Tuning a nanobody against a rhodanese domain-containing protein

The surface this nanobody covers is a patch of strands and loops, with a helix alongside, on a rhodanese domain-containing protein from Rhodobacterales. Acidic side chains lie there among phenylalanines, valines and histidines. All structures and binding outcomes described here are computed, and none is measured.

Target sequence: MRSASSLAFRLLAGLGLAATLSMPVSAQEVFITQELPFFEFDNGVEFHVIERNQDTEATIPDAFAKTSRKCPPFCIQPLEVADGVSTLGELELLTFLEEKVQDGSGALIDARVETWYRGGTIPGSINIAFNLFENPDSNPFLVPVLQLFGAVQSSDGTWDFTNAKDLALFCNGPWCGQSPRAIRNLMSVGYPAEKLNYYRGGMQAWLSLGLSVHVPESS

Starting nanobody: QVQLQESGGGLVAAGGSLRLSCAASGNTFNLLSMGWYRQAPGKERELVASIYANGKAKYADSVKGRFTISRDNAKNTVYLAMASLKPEDTAVYYCAARARPPGGGTTYSVGSYAYWGQGTQVTVSS

Backbone model:
């Protein structure tokens, strides 16, 4: 117990008044859920932590704060992309990271163009811009993308998706058609709908909940 | 600012059991996952087990089914229950903890640990 404040411990504090001061532990006040203060996962190469911003006065960046955008092209997307494709919220996306991305059986795809990705993305995502899925009948760049996902191409050009990854795709928000288009193009080449997941909330929902953002390095 | 102190090592016969403890003290708010590593003489340090703050655990293949890691977040303590010990388990066992870096960031190298204990010897006799 000390002058004014120094032994903060004094408002104070049933303390052994001697030198071994148990500093006040900053309590984490903003949890993800009641039982989940923050979320950790690793993919064998990188370790990620996801938590909510502890500053309850923080606001989202101006680029995501607008309530209206021109439609077209920024039209409100349906809740569901297609029959058999699951739509995920944030908690279901955390489960996908833990159960699928962590062991390599799934991938989280940031379907935005590279400039958005480099400005900040969801931890654990990889960037494959939506235009790399366009024109699937005539797009040679789709072949290495499907192979990256674990699809196997036969000599006659047909695809086997038996061991292909589960995918979760997102873009900027519910007004962003990029990830629904990517999903529909994947289905058009035979990617099973049950392996496709849509994170409709996108970066806007992610940011509005104060969830952690990863800024990729250029290296 | 965080100190890790291991305890519970010692000499034990093959087939026996030990329980290691690692108490974290100091500014423990920033701690993330914690784990146990071991180093036998002349060998590189290797992961034994790690545990996330939420209690989910990972194990090296050589110890699965024999070792159990647990943590008590209220006490900032991690435990390693070791059963069916073999002479090959003889090593110095180190506690390690990840922490949020002061400059922020959400992505780390998997092997990056901010704090290490001094180690506790485990010797398993034939």
């Amino acid at each position: 117990m000390r002058s004014a404040s120094s032994l903060a411990f004094r408002l104070l504090a049933g303390l052994g008044l001697a030198a071994t001061l148990s500093m006040p532990v900053s309590a984490q006040e903003v949890f993800i859920t009641q039982e989940l203060p923050f979320f950790e996962f690793d993919n064998g190469v990188e370790f990620h932590v996801i938590e909510r911003n502890q500053d309850t006065e923080a606001t989202i960046p101006d680029a995501f704060a607008k309530t209206s955008r021109k439609c077209p092209p920024f039209c409100i997307q349906p809740l569901e992309v297609a029959d058999g494709v699951s739509t995920l919220g944030e908690l279901e996306l955390l489960t996908f990271l833990e159960e699928k991305v962590q062991d390599g059986s799934g991938a989280l795809i940031d379907a935005r163009v590279e400039t958005w990705y480099r400005g900040g993305t969801i931890p654990g995502s990889i960037n494959i811009a939506f235009n790399l899925f366009e024109n699937p009948d005539s797009n040679p760049f789709l072949v290495p993308v499907l192979q990256l996902f674990g699809a196997v191409q036969s000599s006659d050009g047909t695809w086997d998706f038996t061991n292909a990854k589960d995918l979760a795709l997102f873009c900027n928000g519910p007004w962003c058609g990029q990830s629904p288009r990517a999903i529909r193009n994947l289905m058009s080449v035979g990617y099973p709908a049950e392996k496709l997941n849509y994170y409709r909330g996108g970066m806007q929902a992610w940011l509005s909940l104060g969830l952690s953002v990863h800024v990729p390095e250029s290296s | 600012q965080v100190q890790l102190q291991e305890s519970g090592g010692g000499l034990v016969a093959a087939g026996g059991s030990l329980r290691l403890s690692c108490a974290a003290s100091g500014n423990t708010f920033n701690l993330l996952s914690m784990g146990w590593y071991r180093q036998a003489p002349g060998k590189e340090r290797e992961l034994v087990a790690s545990i996330y703050a939420n209690g989910k655990a990972k194990y090296a293949d050589s110890v699965k089914g024999r070792f159990t890691i647990s943590r008590d977040n209220a006490k900032n303590t991690v435990y390693l229950a070791m059963a069916s010990l073999k002479p090959e388990d003889t090593a110095v066992y180190y506690c390690a903890a990840r922490a949020r870096p002061p400059g922020g960031g959400t992505t780390y190298s998997v092997g990056s640990y901010a704090y290490w204990g001094q180690g506790t010897q485990v010797t398993v006799s034939s």

Residues are numbered sequentially along each chain, not by an antibody scheme. The nanobody meets the target with its three binding loops, CDR1, CDR2 and CDR3. Every mutation is in the binder, and each mutant is built on and compared with the incumbent, the best design so far.

1. What does Ser33Glu do in CDR1? Result: the mutant ranks far worse, and Ser33 stays. The binder's Ser33 makes a backbone hydrogen bond to target Glu40, whereas the mutant cannot be placed reliably on the target. A likely cause is that the longer, negative side chain is repelled by Glu40.

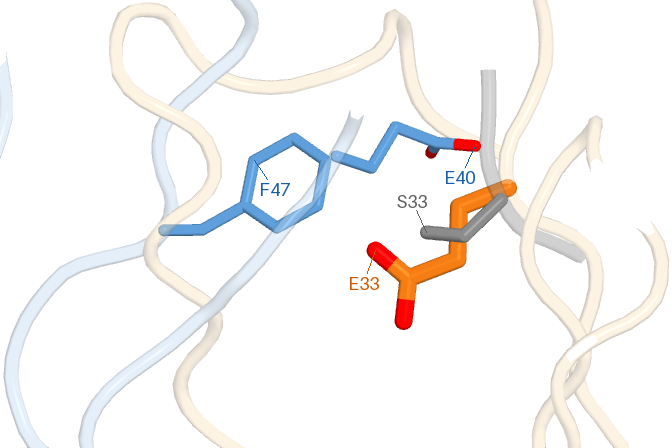
Ser33Glu laid onto the earlier design's pose, with the old side chain gray, the new one orange and target Glu40 and Phe47 blue. Each close-up shows one of several predicted models, with close polar atoms joined by dashes; some don't hold up in repeat predictions, and the text doesn't count them.

2. How does Tyr52Phe, which removes a hydroxyl from CDR2, fare? Result: predicted binding is stronger, and this mutant becomes the incumbent. Tyr52 rests against target Glu40 and Phe41 and hydrogen bonds to Asp42 and Gln102. Phe52 gives up those bonds and lies along target Glu40, Phe41 and Asp42. Elsewhere, binder Leu32 gains target Val49, while binder Thr106 and Thr107 lose some contacts. The hydroxyl's bonds may not repay the cost of taking it out of water.

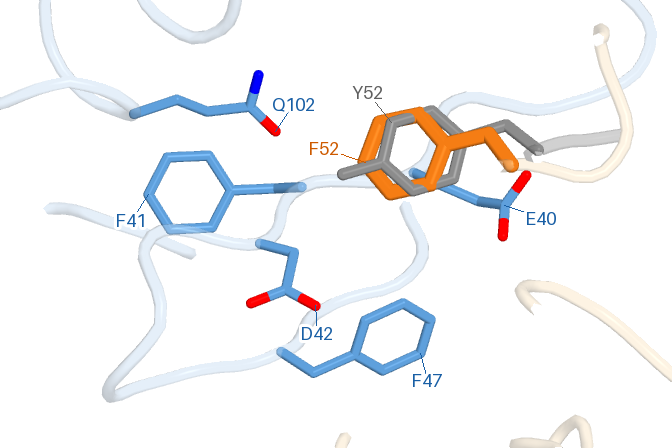
Tyr52Phe beside target Glu40, Phe41, Asp42, Phe47 and Gln102.

3. What follows when Arg100Lys trades one positive residue for another in CDR3? Result: it ranks worse, so arginine is kept. Either side chain forms a salt bridge with target Glu51, but with lysine the binder shifts and picks up contacts elsewhere. Charge alone seems insufficient, and arginine's reach or flat tip may help set the pose.

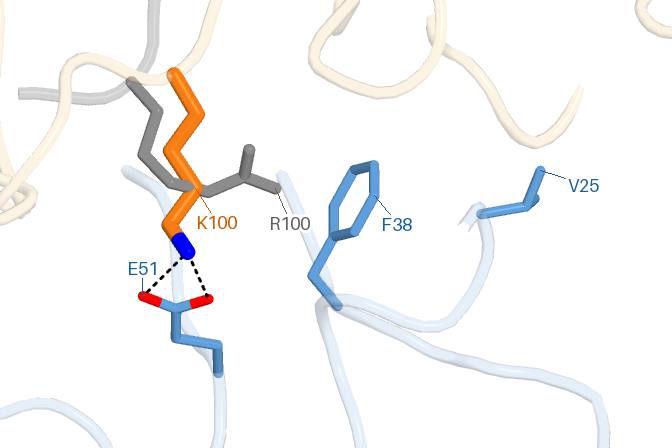
Arg100Lys with target Val25, Phe38 and Glu51.

4. What is the effect of Lys58Phe in CDR2? Result: predicted binding is far weaker, and the mutation is dropped. In the incumbent, Lys58 hydrogen bonds to the backbone of target Asp42. The mutant has no dependable pose, plausibly because phenylalanine can neither donate that bond nor complement the nearby acid.

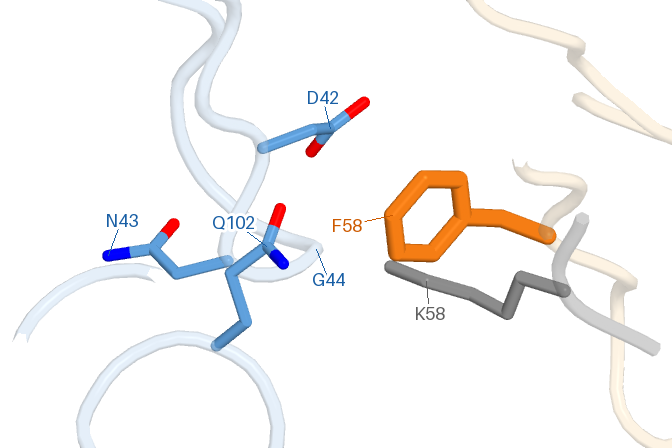
Lys58Phe near target Asp42, Asn43, Gly44 and Gln102.

5. Does Lys56Arg, also in CDR2, change the ranking? Result: the mutant ranks worse, and Lys56 remains. Lysine forms a salt bridge with Glu98 on the target's helix, and arginine keeps that bridge while also pressing against the residue. These contacts do not explain the decline.

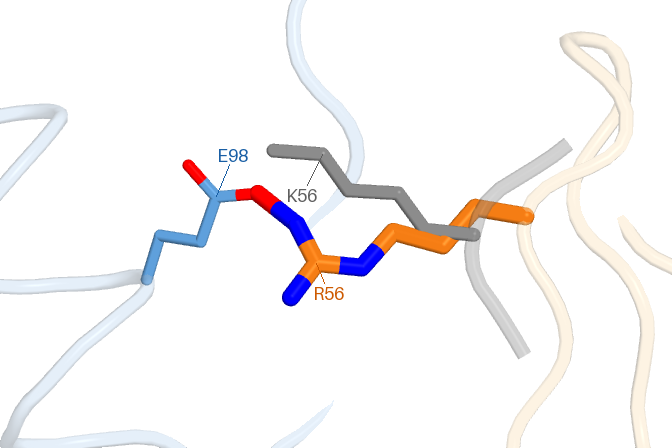
Lys56Arg and target Glu98.

6. How does Arg98Leu play out in CDR3? Result: it ranks far worse, leaving the incumbent in place. The binder's Arg98 pairs with target Asp42 in a salt bridge and leans on Phe47. With leucine, the binder's placement becomes uncertain. Arginine probably suits this spot because it serves an acid and an aromatic ring at once.

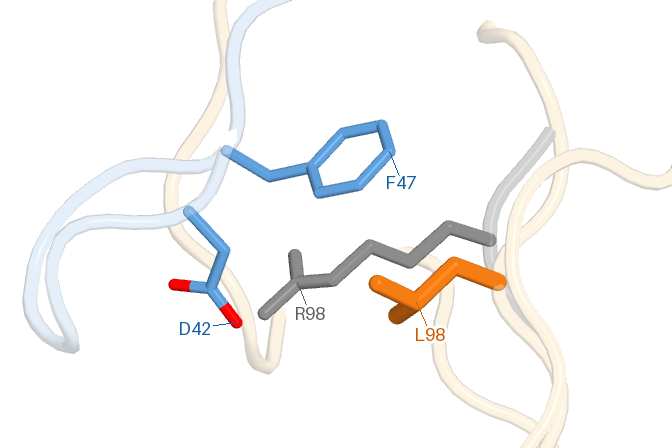
Arg98Leu with target Asp42 and Phe47.

7. What comes of adding a small side chain to CDR3 with Gly105Ser? Result: predicted binding is essentially unchanged, and Gly105 is retained. Glycine only grazes target Ser212, Val213 and His214, and serine makes no lasting contact. The position appears to contribute little with either residue.

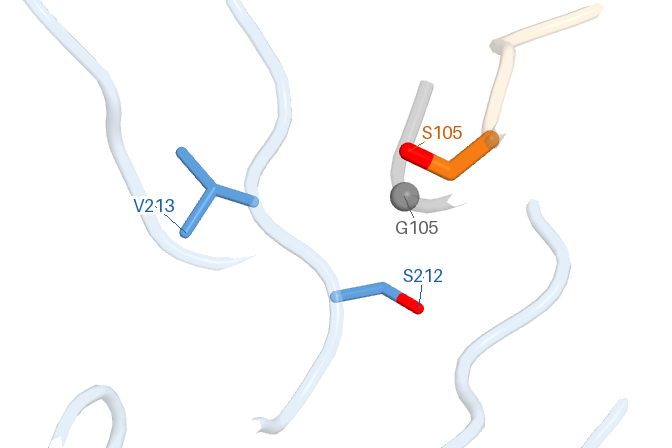
Gly105Ser near target Ser212 and Val213.

8. What happens when Phe52Leu replaces the CDR2 ring with a branched side chain? Result: the mutant ranks far worse and is set aside. Phe52 lies along target Glu40, Phe41 and Asp42, while the leucine mutant finds no convincing pose. Both residues are hydrophobic, so the difference may be one of shape.

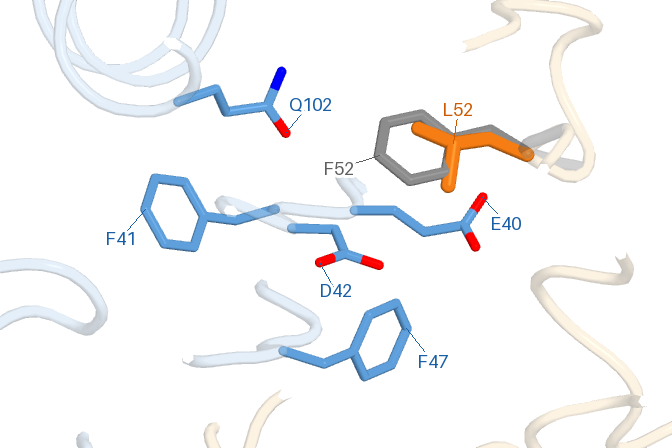
Phe52Leu laid onto the earlier design's pose, with target Glu40, Phe41, Asp42, Phe47 and Gln102.

9. Where does Asn54Tyr, in CDR2, leave the design? Result: it ranks better, and Tyr54 joins Phe52 in the incumbent. Asn54 hardly reaches target Glu40, whereas tyrosine settles against Pro37 and Phe38 in a target loop. Aromatic rings fit well against proline and phenylalanine, which seems to outweigh the lost salt bridge between binder Lys56 and target Glu98.

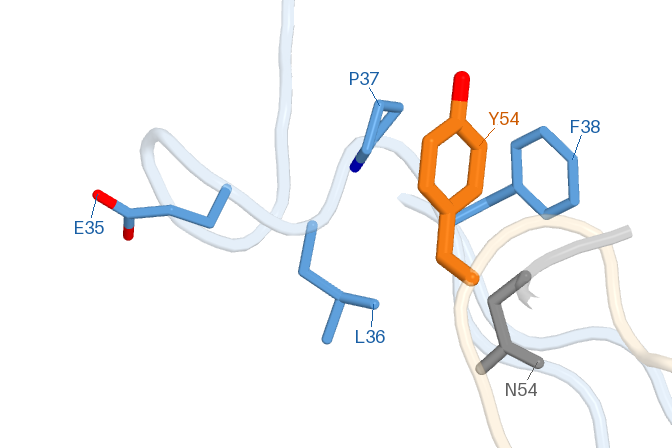
Asn54Tyr with target Glu35, Leu36, Pro37 and Phe38.

10. What does Tyr54Glu do at the same position? Result: predicted binding is far weaker, so Tyr54 stays. Glutamate touches target Leu36 instead of Pro37 and Phe38, and brings its negative charge close to Glu40. Lost ring packing and repulsion probably both count, even though binder Lys56 regains its salt bridge.

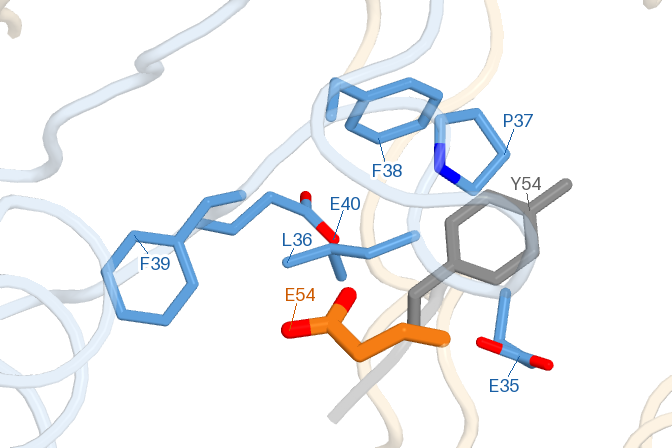
Tyr54Glu beside the target stretch from Glu35 to Glu40.

11. How does the smaller side chain of Phe52Val compare in CDR2? Result: the mutant ranks about the same, and the incumbent keeps Phe52. Phenylalanine here touches target Glu40, Phe41, Asp42 and Gln102. Valine touches only Glu40, which binder Leu32 now also reaches. A ring therefore seems dispensable in this design. The contacts leave open why valine is tolerated and leucine is not, though their shapes differ and only the valine mutant has Tyr54.

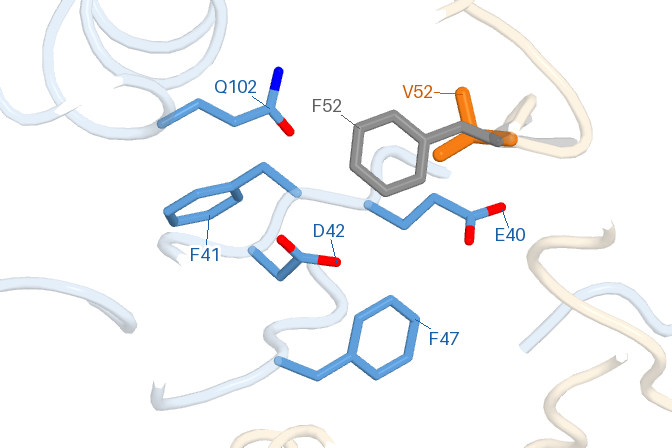
Phe52Val with target Glu40, Phe41, Asp42, Phe47 and Gln102.

12. What about Leu32Gln+Thr106Trp, in CDR1 and CDR3? Result: the pair ranks worse, and neither is carried forward. Leu32 touches target Phe38, Phe47 and Val49, but glutamine keeps only Phe38. Thr106 hydrogen bonds to target His214 and the Val49 backbone, whereas tryptophan rests on Val213 and pairs with its backbone. Binder Thr107 also loses its hydrogen bonds to target His48 and His214. Either mutation, or both, could be responsible.

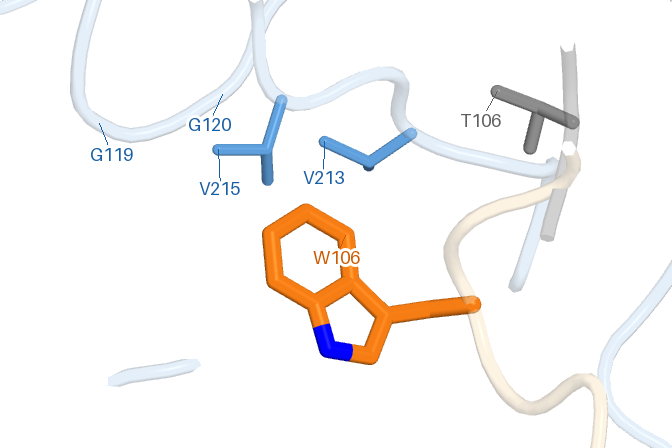
Thr106Trp, with the old binder laid onto the new pose, near target Gly119, Gly120, Val213 and Val215.

13. How does Ala53Asn+Arg98Tyr, spanning CDR2 and CDR3, turn out? Result: predicted binding is far weaker, and both mutations are discarded. Ala53 sits against target Phe38 and makes a backbone hydrogen bond to Glu40, while binder Arg98 engages target Asp42 and Phe47. The mutant has no reliable pose. Losing arginine's charge would fit the Arg98Leu outcome, but asparagine's share cannot be separated.

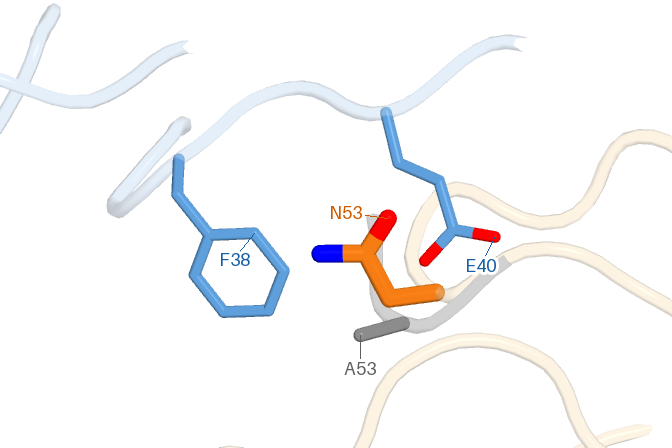
Ala53Asn beside target Phe38 and Glu40.

14. What does Arg100Gln+Val110Gly do to CDR3? Result: this mutant ranks far worse, and the incumbent stands. Arg100 touches target Phe38 and forms a salt bridge with Glu51. Val110 nestles against target Asp42, Gly44, Val45 and Glu46. With a charge and a hydrophobic side chain removed together, no trustworthy pose emerges, and neither loss can be singled out.

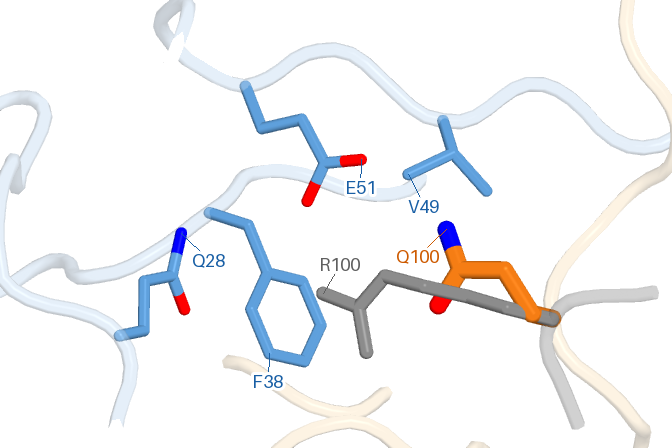
Arg100Gln laid onto the earlier design's pose, with target Gln28, Phe38, Val49 and Glu51.

15. What follows from putting a positive charge in CDR1 with Leu31Arg? Result: predicted binding is weaker, so Leu31 stays. Leucine just brushes target Phe38. Arginine lies against it, hydrogen bonds to target Gln28 and forms a salt bridge with Glu51. The binder shifts, gaining CDR3 backbone hydrogen bonds, but its Leu32 leaves target Phe38, Phe47 and Val49. That hydrophobic contact may be worth more than the new polar ones.

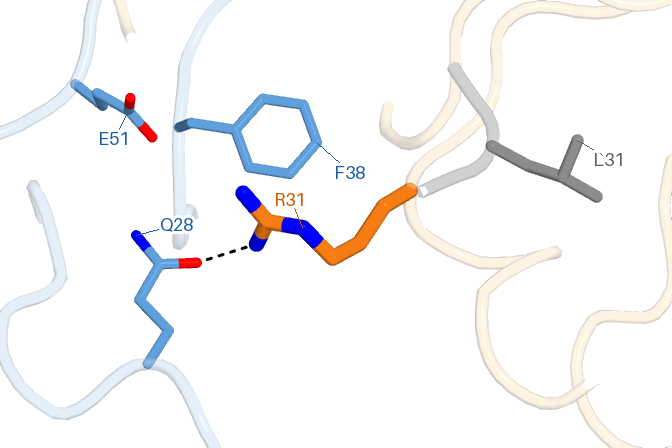
Leu31Arg, with the old binder laid onto the new pose, near target Gln28, Phe38 and Glu51.

16. How does Leu32His fare next door? Result: it ranks far worse, and leucine is kept. Both side chains touch target Phe38, Phe47 and Val49, so the contact partners alone do not account for the drop. Burying a polar group against this nonpolar patch is probably costly, a reading that also fits the mutant carrying Leu32Gln.

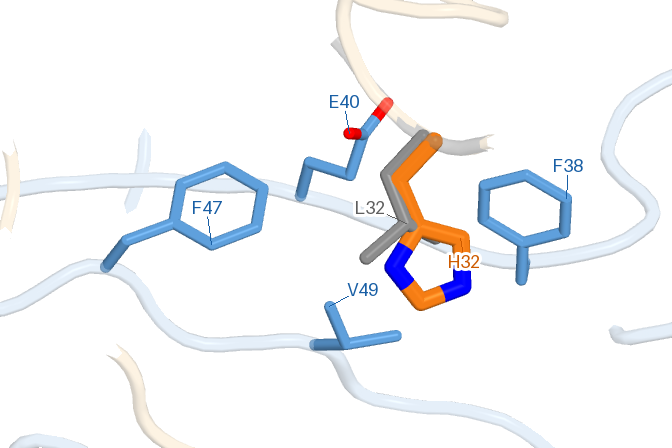
Leu32His with target Phe38, Glu40, Phe47 and Val49.

17. What is the effect of Phe29Val+Gly111Asn, in CDR1 and CDR3? Result: the mutant ranks better and becomes the incumbent. Neither position holds a steady contact with the target before or after, so the contacts offer no explanation. An effect on loop shape is possible, but neither mutation can be credited alone.

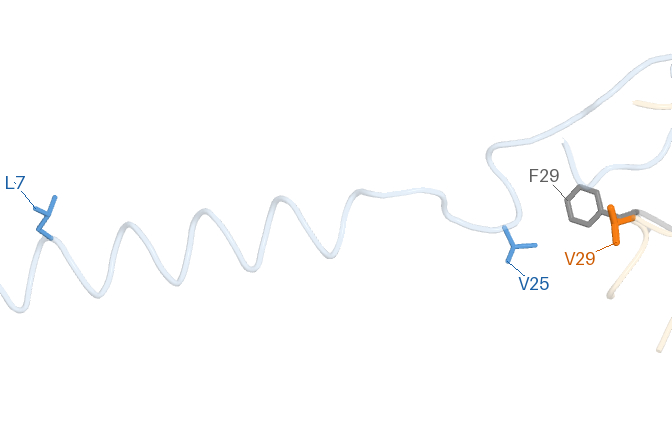
Phe29Val with target Leu7 and Val25.

The best design overall carries Phe29Val+Tyr52Phe+Asn54Tyr+Gly111Asn. It ranks far better than the starting nanobody, and its interface is predicted with moderate confidence.

Final nanobody: QVQLQESGGGLVAAGGSLRLSCAASGNTVNLLSMGWYRQAPGKERELVASIFAYGKAKYADSVKGRFTISRDNAKNTVYLAMASLKPEDTAVYYCAARARPPGGGTTYSVNSYAYWGQGTQVTVSS

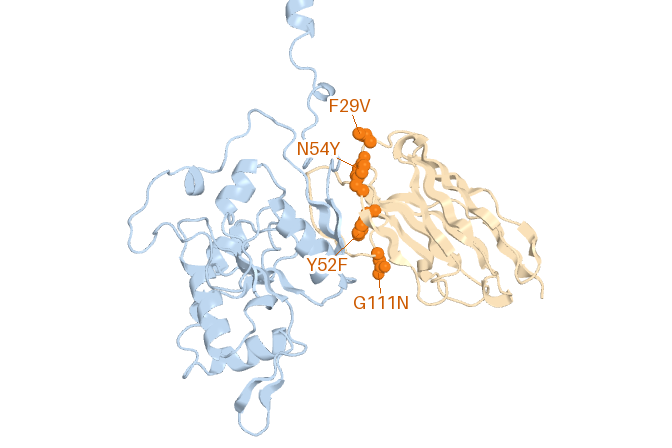
The whole final complex, with the target pale blue, the binder pale orange and side chains that differ from the start as orange spheres.

Against this target, the predictions favor nonpolar contact bordered by positive charge. Binder Leu32 covers target Phe38, Phe47 and Val49, and the aromatic binder Tyr54 covers target Pro37 and Phe38. At binder position 52, phenylalanine is preferred to tyrosine and leucine, though valine does about as well in a design with Tyr54. Arginine is favored at binder positions 98, over target Phe47 and near Asp42, and 100, facing target Glu51. Lysine is favored at binder positions 56 and 58, facing target Glu98 and Asp42 respectively. In the modelled complex, binder Thr106, Tyr108 and Val110 also pair backbone to backbone with target Val49, Phe47 and Val45, while binder Thr107 hydrogen bonds to target His48 and His214, although no mutant tests these binder residues singly.

The predictions disfavor acidic side chains near target Glu40, polar ones at binder position 32, and hydrophobic replacements for binder Lys58 or Arg98. They also argue against treating lysine and arginine as interchangeable, and against adding contacts that pull binder Leu32 off its hydrophobic patch.